# A nanobody interface on an Opisthorchiidae dynein light chain

Target, dynein light chain from Opisthorchiidae: MSEETQQRAVVKSAVMSEEMLNEAIYISADVVKKHKKQKKIAEEVKKAMDKKYGPTWHCVVGKDYGSFVTFDAKNLLFFYLDDQAILLFKRG

Starting nanobody (VHH): QVQLVESGGGSVQAGGSLRLSCVASGDTLSRFAVGWFRQAPGKEREGVAALYSSRGLQYYADSVKGRFTVSLDNAKNTVYLQMNSLKPEDTALYYCAASSSDGFINTPESYADYWGQGTQVTVSA

The site comprised a target strand, Gln7 to Lys12, and a neighbouring helix, Glu18 to Lys33. Binder Gly56, Gln58 and Tyr60 paired with the strand through their backbones, and binder Asp62 formed a salt bridge with target Lys12. CDR3 lay against the helix, where it shared target Tyr26 with CDR2.

All structures and changes in binding described here came from computation, with no experimental measurement. Residues are numbered sequentially along each chain, and every mutation was made in the binder's running best, initially the starting design.

## CDR2 between strand and helix

G56I/L57I/Y59H replaced Gly56, backbone-bonded to target Gln7; Leu57, which rested against target Gln7 and Tyr26; and Tyr59, which grazed target Ala9. Scoring suggested much poorer binding, and no reliable pose emerged. Adjacent β-branched isoleucines may have distorted the backbone where it met the strand.

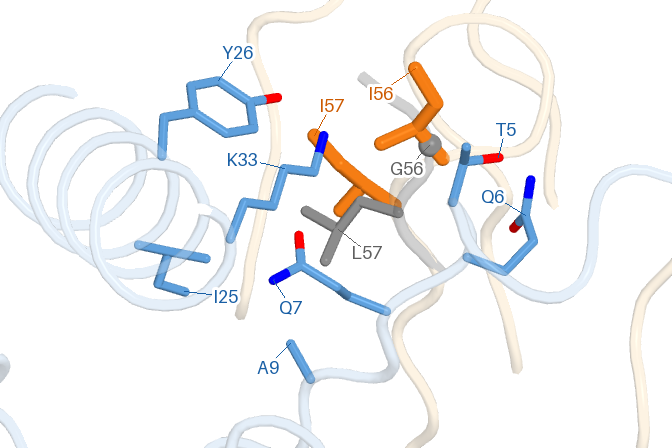
G56I and L57I on the earlier pose near target Gln7 and Tyr26, with old side chains gray, new ones orange and target residues blue. Only one of the repeated predictions is pictured each time, with dashes for its possible hydrogen bonds; only those that persist from model to model count as bonds in the text.

R55S/Y59M/G103S altered Arg55, which lay on target Tyr26 and made a backbone hydrogen bond to Lys33, along with the lightly engaged Tyr59 and Gly103. The variant was annotated as reducing predicted affinity. Its placement was uncertain, but serine would plausibly cover less of the aromatic ring than arginine had.

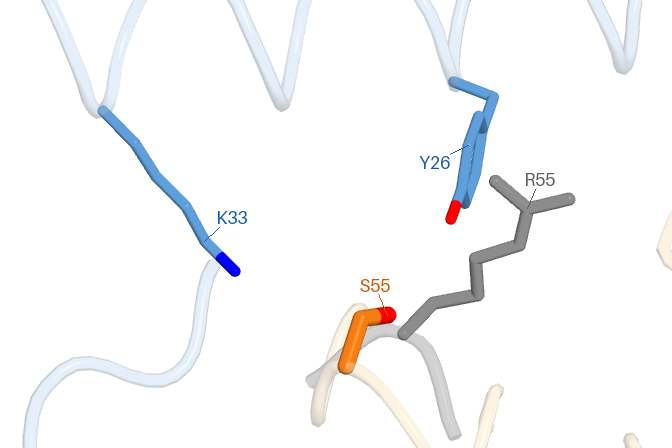
R55S beside target Tyr26 and Lys33.

R55T/D102N/F104L changed Arg55 and Asp102, both touching target Tyr26, and Phe104, which met target Asn22 and Ile25. This variant was expected to bind more weakly than the running best. It could not be placed reliably, though smaller side chains at 55 and 104 may have left the helix less covered.

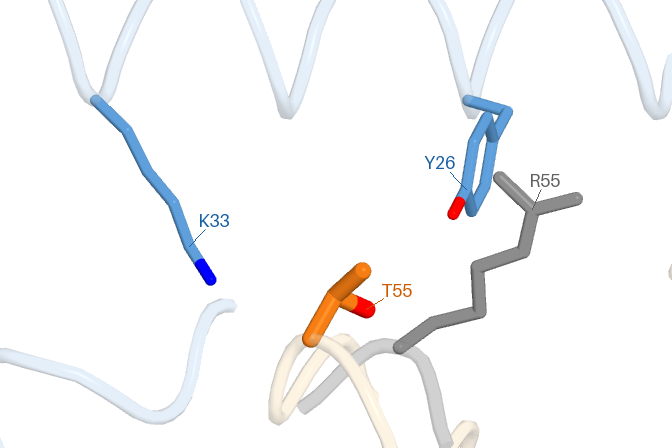
R55T beside target Tyr26 and Lys33.

L51P/R55K/L57I combined conservative exchanges at Arg55 and Leu57, both on target Tyr26, with proline at Leu51, which brushed target Gln6. It was notable for severely impairing predicted binding. No dependable complex resulted; proline, lacking an amide hydrogen, may have disturbed the strand supporting CDR2.

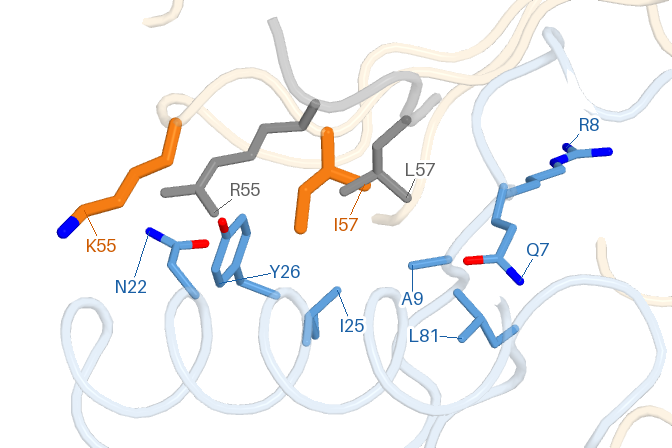
R55K and L57I near target Gln7, Ile25 and Tyr26.

R55I/Y59F/D102I/S110E put isoleucines in place of the charged residues against target Tyr26, and also changed the marginal Tyr59 and the unengaged Ser110. It was flagged as probably far looser than the running best. The geometry was unresolved, but added hydrophobicity around the ring apparently did not suffice.

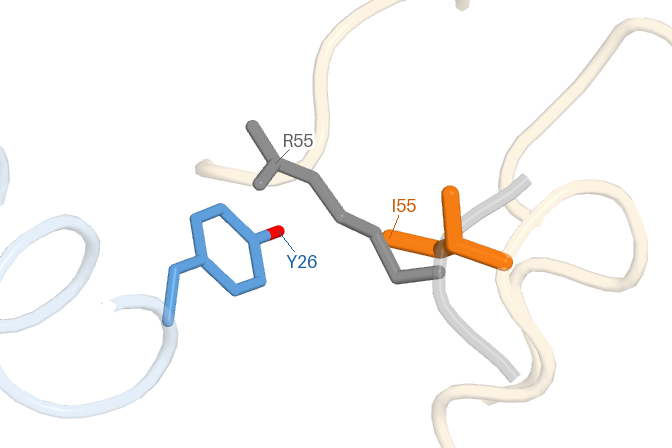
R55I on the earlier pose, beside target Tyr26.

L51Y/R55P/G56E/S110G replaced Arg55 and Gly56, the partners of target Tyr26, Lys33 and Gln7, plus the peripheral Leu51 and Ser110. The modelled grip loosened sharply, leaving no clear pose. Introducing proline while removing the adjacent glycine could have prevented the CDR2 turn from keeping its shape.

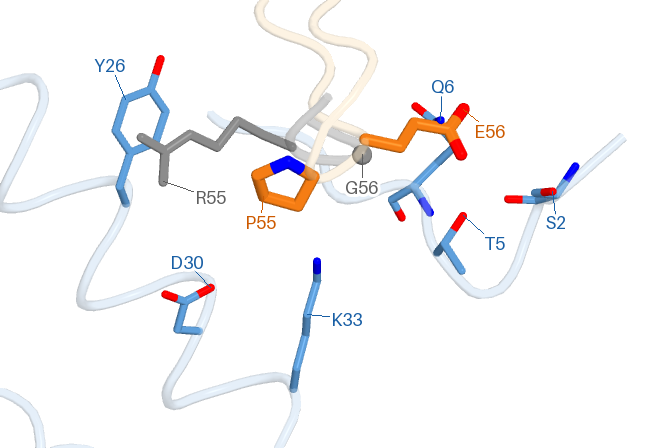
R55P and G56E on the earlier pose, near target Gln6, Tyr26, Asp30 and Lys33.

L57N/Q58E/S110Y changed Leu57, against target Tyr26; Gln58, which paired with the target strand and lay on its Arg8; and the unengaged Ser110. Scoring pointed to much poorer binding, without a trustworthy pose. Losing leucine's nonpolar surface may have outweighed any attraction between glutamate and target Arg8.

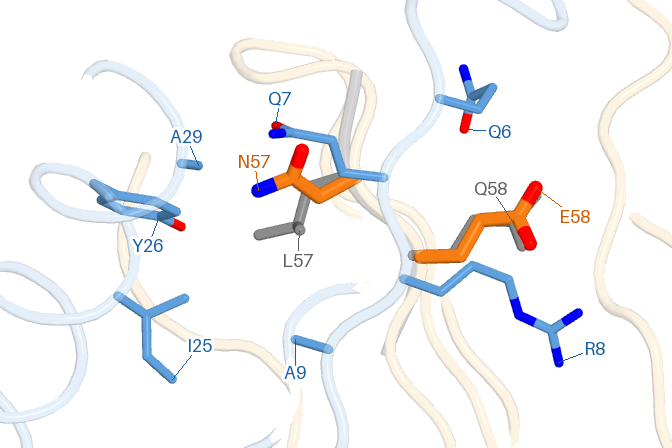
L57N and Q58E on the earlier pose, near target Gln7, Arg8 and Tyr26.

L57H/Q58K/D102T/T107Y altered the same CDR2 pair, together with Asp102 on target Tyr26 and Thr107, hydrogen-bonded to target Glu18. The prediction classed it as strongly affinity-reducing. New contacts could not be assigned, although lysine would have brought a like charge near target Arg8.

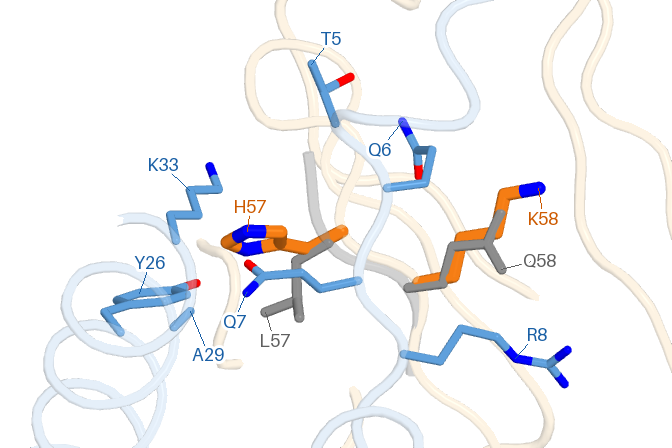
L57H and Q58K on the earlier pose, near target Gln7, Arg8 and Tyr26.

## CDR3 along the helix

L57F/F104L/Y111G enlarged Leu57 beside target Tyr26, shrank Phe104 over target Asn22 and Ile25, and removed the side chain of Tyr111, bonded to target Glu18. The variant would presumably bind more weakly than the running best. With no settled pose, lost helix contact and crowding at 57 both remained possible causes.

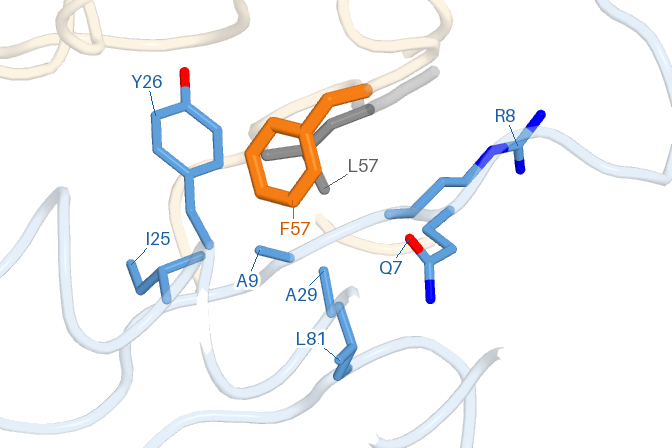
L57F among target Gln7, Ile25, Tyr26 and Ala29.

Y52R/D102R/G103R replaced residues around target Tyr26: Asp102 lay against it and bonded to it through the backbone, while Tyr52 and Gly103 only grazed it. The variant merited attention because it improved predicted binding, and it became the running best.

Arg52 and Arg103 now lay against target Tyr26, and Arg103 took over the backbone bond and formed a salt bridge with target Glu23. Arg102 merely brushed target Glu19 and Asn22, while Leu57 gained contact with target Ala29. Long, positive side chains probably suited this acidic helix, although no single arginine could be credited.

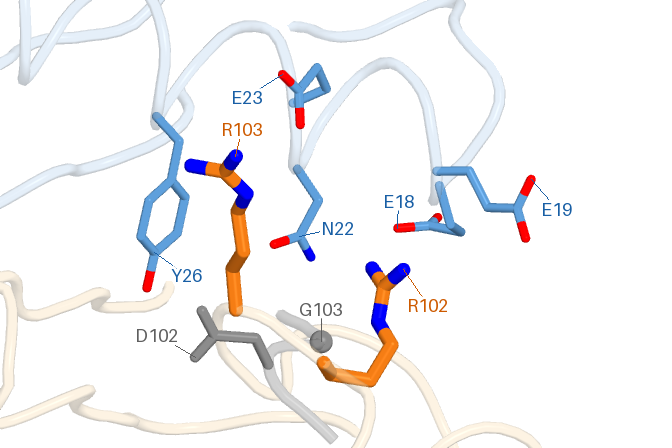
D102R and G103R near target Glu19, Asn22, Glu23 and Tyr26.

R55P/Q58L/R103S/F104Q replaced Arg55 and Arg103, by then salt-bridged to target Asp30 and Glu23 respectively, as well as Gln58 on the strand and Phe104 on target Asn22 and Tyr26. It was marked as probably much looser than the running best. No convincing pose was found; the loss of both positive charges and a constrained CDR2 turn were plausible contributors.

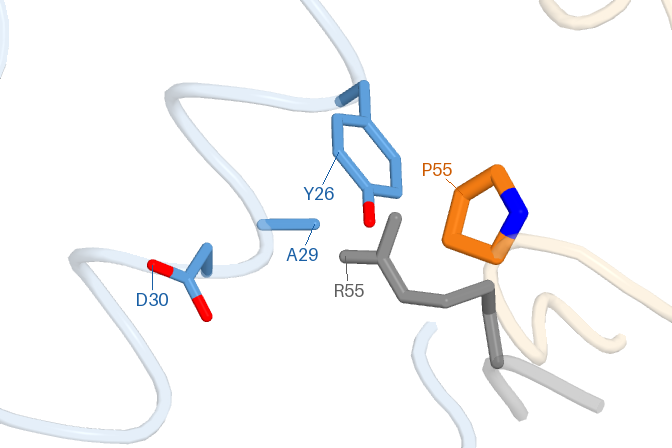
R55P near target Tyr26, Ala29 and Asp30.

F104H/N106L/P108G changed Phe104, on target Asn22 and Tyr26; Asn106, which skimmed target Glu18, Leu21 and Asn22; and Pro108, which had no lasting contact. The computed grip tightened greatly, and all three mutations were carried forward.

His104 stayed against target Asn22, whereas Leu106 and Gly108 hardly reached the target. The gains appeared in their neighbours: Arg103 settled against target Glu23, Ile105 made a backbone bond to target Asn22, and Thr107 met target Leu21. Asp62 lost its contact with target Val10. The mutated residues' own contacts did not explain so large an effect, but the loop may have become freer to fit the helix.

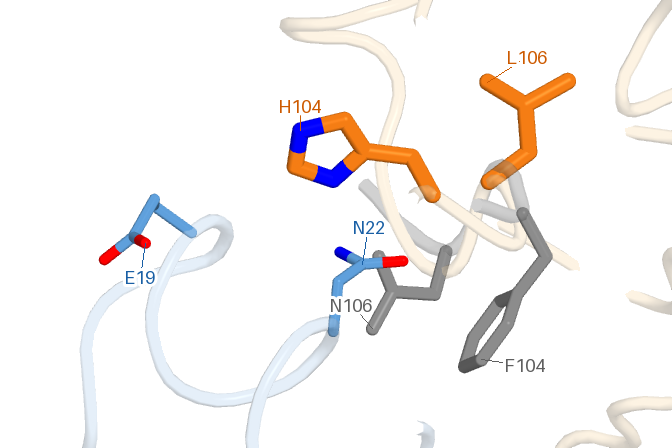
F104H and N106L near target Glu19 and Asn22, with the old binder laid onto the new pose.

Q58T/R103L/H104T replaced Gln58, paired with target Gln7 and Ala9; Arg103, on target Glu23 and Tyr26; and His104, on target Asn22. Scoring suggested far poorer binding, and the pose was undetermined. Leucine could not preserve the salt bridge, and the shorter threonines may have fitted their sites less well.

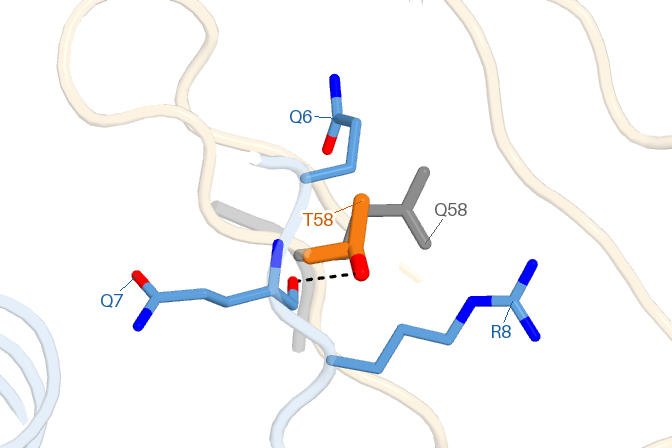
Q58T beside target Gln6, Gln7 and Arg8.

F32L/S101R/T107V/Y111Q altered Phe32 and Ser101, neither in steady contact; Thr107, which touched target Leu21 and hydrogen-bonded to Asn22; and Tyr111, which lay on target Glu18 and Glu19. It was annotated as enhancing predicted affinity and became the running best.

Arg101 formed a salt bridge with target Glu19, and Gln111 hydrogen-bonded to that residue and to the backbone of target Glu18. Val107 rested on target Leu21 and Asn22, while Leu32 stayed out of the interface. His104 also engaged target Glu19, and Arg103 gained a backbone bond to target Asn22. The polar network around Glu19 of the target was a likely source of the gain, though the mutations were not tested separately.

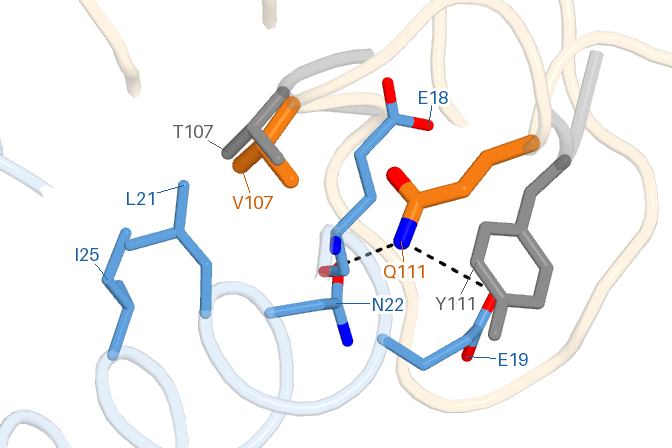
T107V and Y111Q near target Glu18, Glu19, Leu21 and Asn22.

## The two loops across the site

G56L/I105T/L106I changed Gly56 and Ile105, backbone-bonded to target Gln7 and Asn22 respectively, and Leu106, which grazed the latter. Much weaker binding than the running best was expected.

Leu56 kept the strand bond and spread over target Glu4, Thr5 and Gln6, and Thr105 added a hydrogen bond to target Tyr26. However, Arg55 no longer lay against target Lys33, nor His104 against target Glu19. These contacts did not readily explain the size of the loss. Strain from replacing a turn glycine would fit all the substitutions tried at 56.

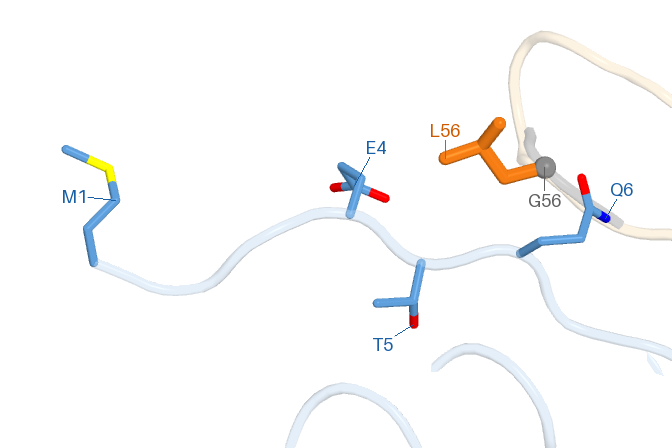
G56L beside target Glu4, Thr5 and Gln6.

Y59R/R103K/I105T replaced Tyr59, now resting on target Val11; Arg103, which covered target Tyr26 and bridged to Glu23 and Asp30; and Ile105, bonded to target Asn22. The variant was of interest because it greatly impaired modelled binding.

The pose shifted. Arg59 hydrogen-bonded to target Asn22, Lys103 made no lasting contact, Thr105 only skimmed the helix, and Arg101 and His104 lost their hold on target Glu19. Positive charge alone at 103 may have been insufficient, or Arg59 may have displaced CDR3.

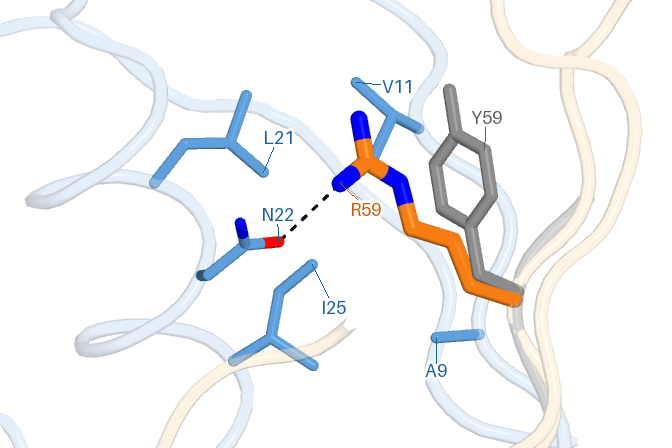
Y59R near target Val11, Leu21, Asn22 and Ile25.

R55F/L57S/Y59I/V107R changed Arg55, salt-bridged to target Asp30, and Leu57, Tyr59 and Val107, which covered target Tyr26, Val11 and Leu21 respectively. It was flagged as probably far looser than the running best, and no credible pose remained. Removing a charge from an acidic patch while placing another against leucine presumably mismatched both surfaces.

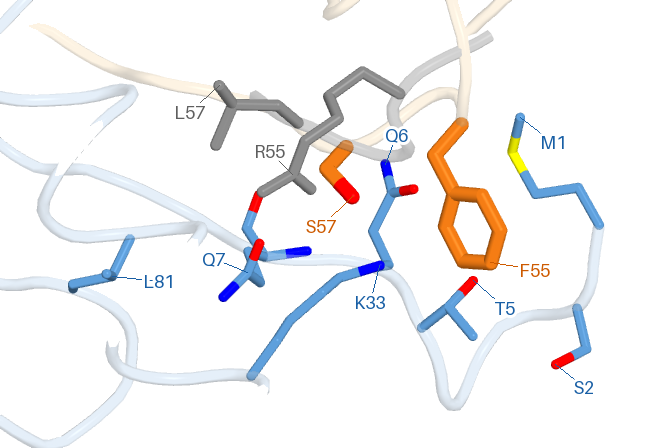
R55F and L57S on the earlier pose, near target Gln6, Gln7 and Lys33.

S54I/R103S/I105V/S110N altered the unengaged Ser54; Arg103, on target Glu23, Tyr26 and Asp30; and Ile105 and Ser110, bonded to target Asn22 and Glu18 respectively. The predicted grip loosened markedly.

Ile54 remained out of contact, and Val105 and Asn110 preserved their predecessors' bonds, but Ser103 only grazed target Tyr26. Leu57 also came away from that ring, and His104 from target Glu19. Loss of Arg103 was the likeliest cause, since every variant that replaced it fared much worse in the predictions, although always alongside other mutations.

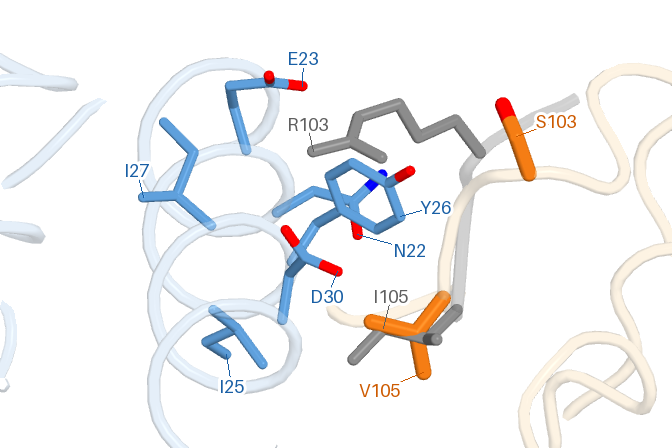
R103S and I105V near target Asn22, Glu23, Tyr26 and Asp30.

## The interface as a whole

The best design carried F32L/Y52R/S101R/D102R/G103R/F104H/N106L/T107V/P108G/Y111Q. It was predicted to bind far better than the starting nanobody, with a confidently modelled interface.

Its sequence: QVQLVESGGGSVQAGGSLRLSCVASGDTLSRLAVGWFRQAPGKEREGVAALRSSRGLQYYADSVKGRFTVSLDNAKNTVYLQMNSLKPEDTALYYCAASSRRRHILVGESQADYWGQGTQVTVSA

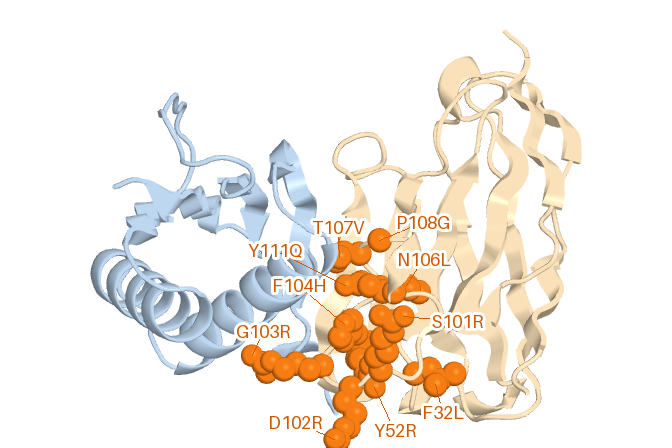
The final complex, with the target pale blue, the binder pale orange and side chains that differ from the start as orange spheres.

Along the target strand, the predictions favored keeping the original binder residues: Gly56, Gln58 and Tyr60 for backbone pairing, aromatic Tyr59 over target Val11, and acidic Asp62 opposite target Lys12. Nonpolar Leu57 and the long, positive Arg55 linked this segment to target Tyr26, with the arginine also reaching target Asp30.

Along the helix, they favored a positive, hydrogen-bonding CDR3. Arg103 spanned target Glu23, Tyr26 and Asp30, while Arg101, His104 and Gln111 surrounded target Glu19. The small, nonpolar Val107 suited target Leu21, polar Ser110 met target Glu18, and the loop backbone bonded to target Asn22.

The predictions disfavored variants with a side chain at 56, proline in CDR2, other replacements from 55 to 59, a bulky residue at 107, or the loss of Arg103. Because every variant combined several mutations, these preferences were better supported for each loop than for any single position.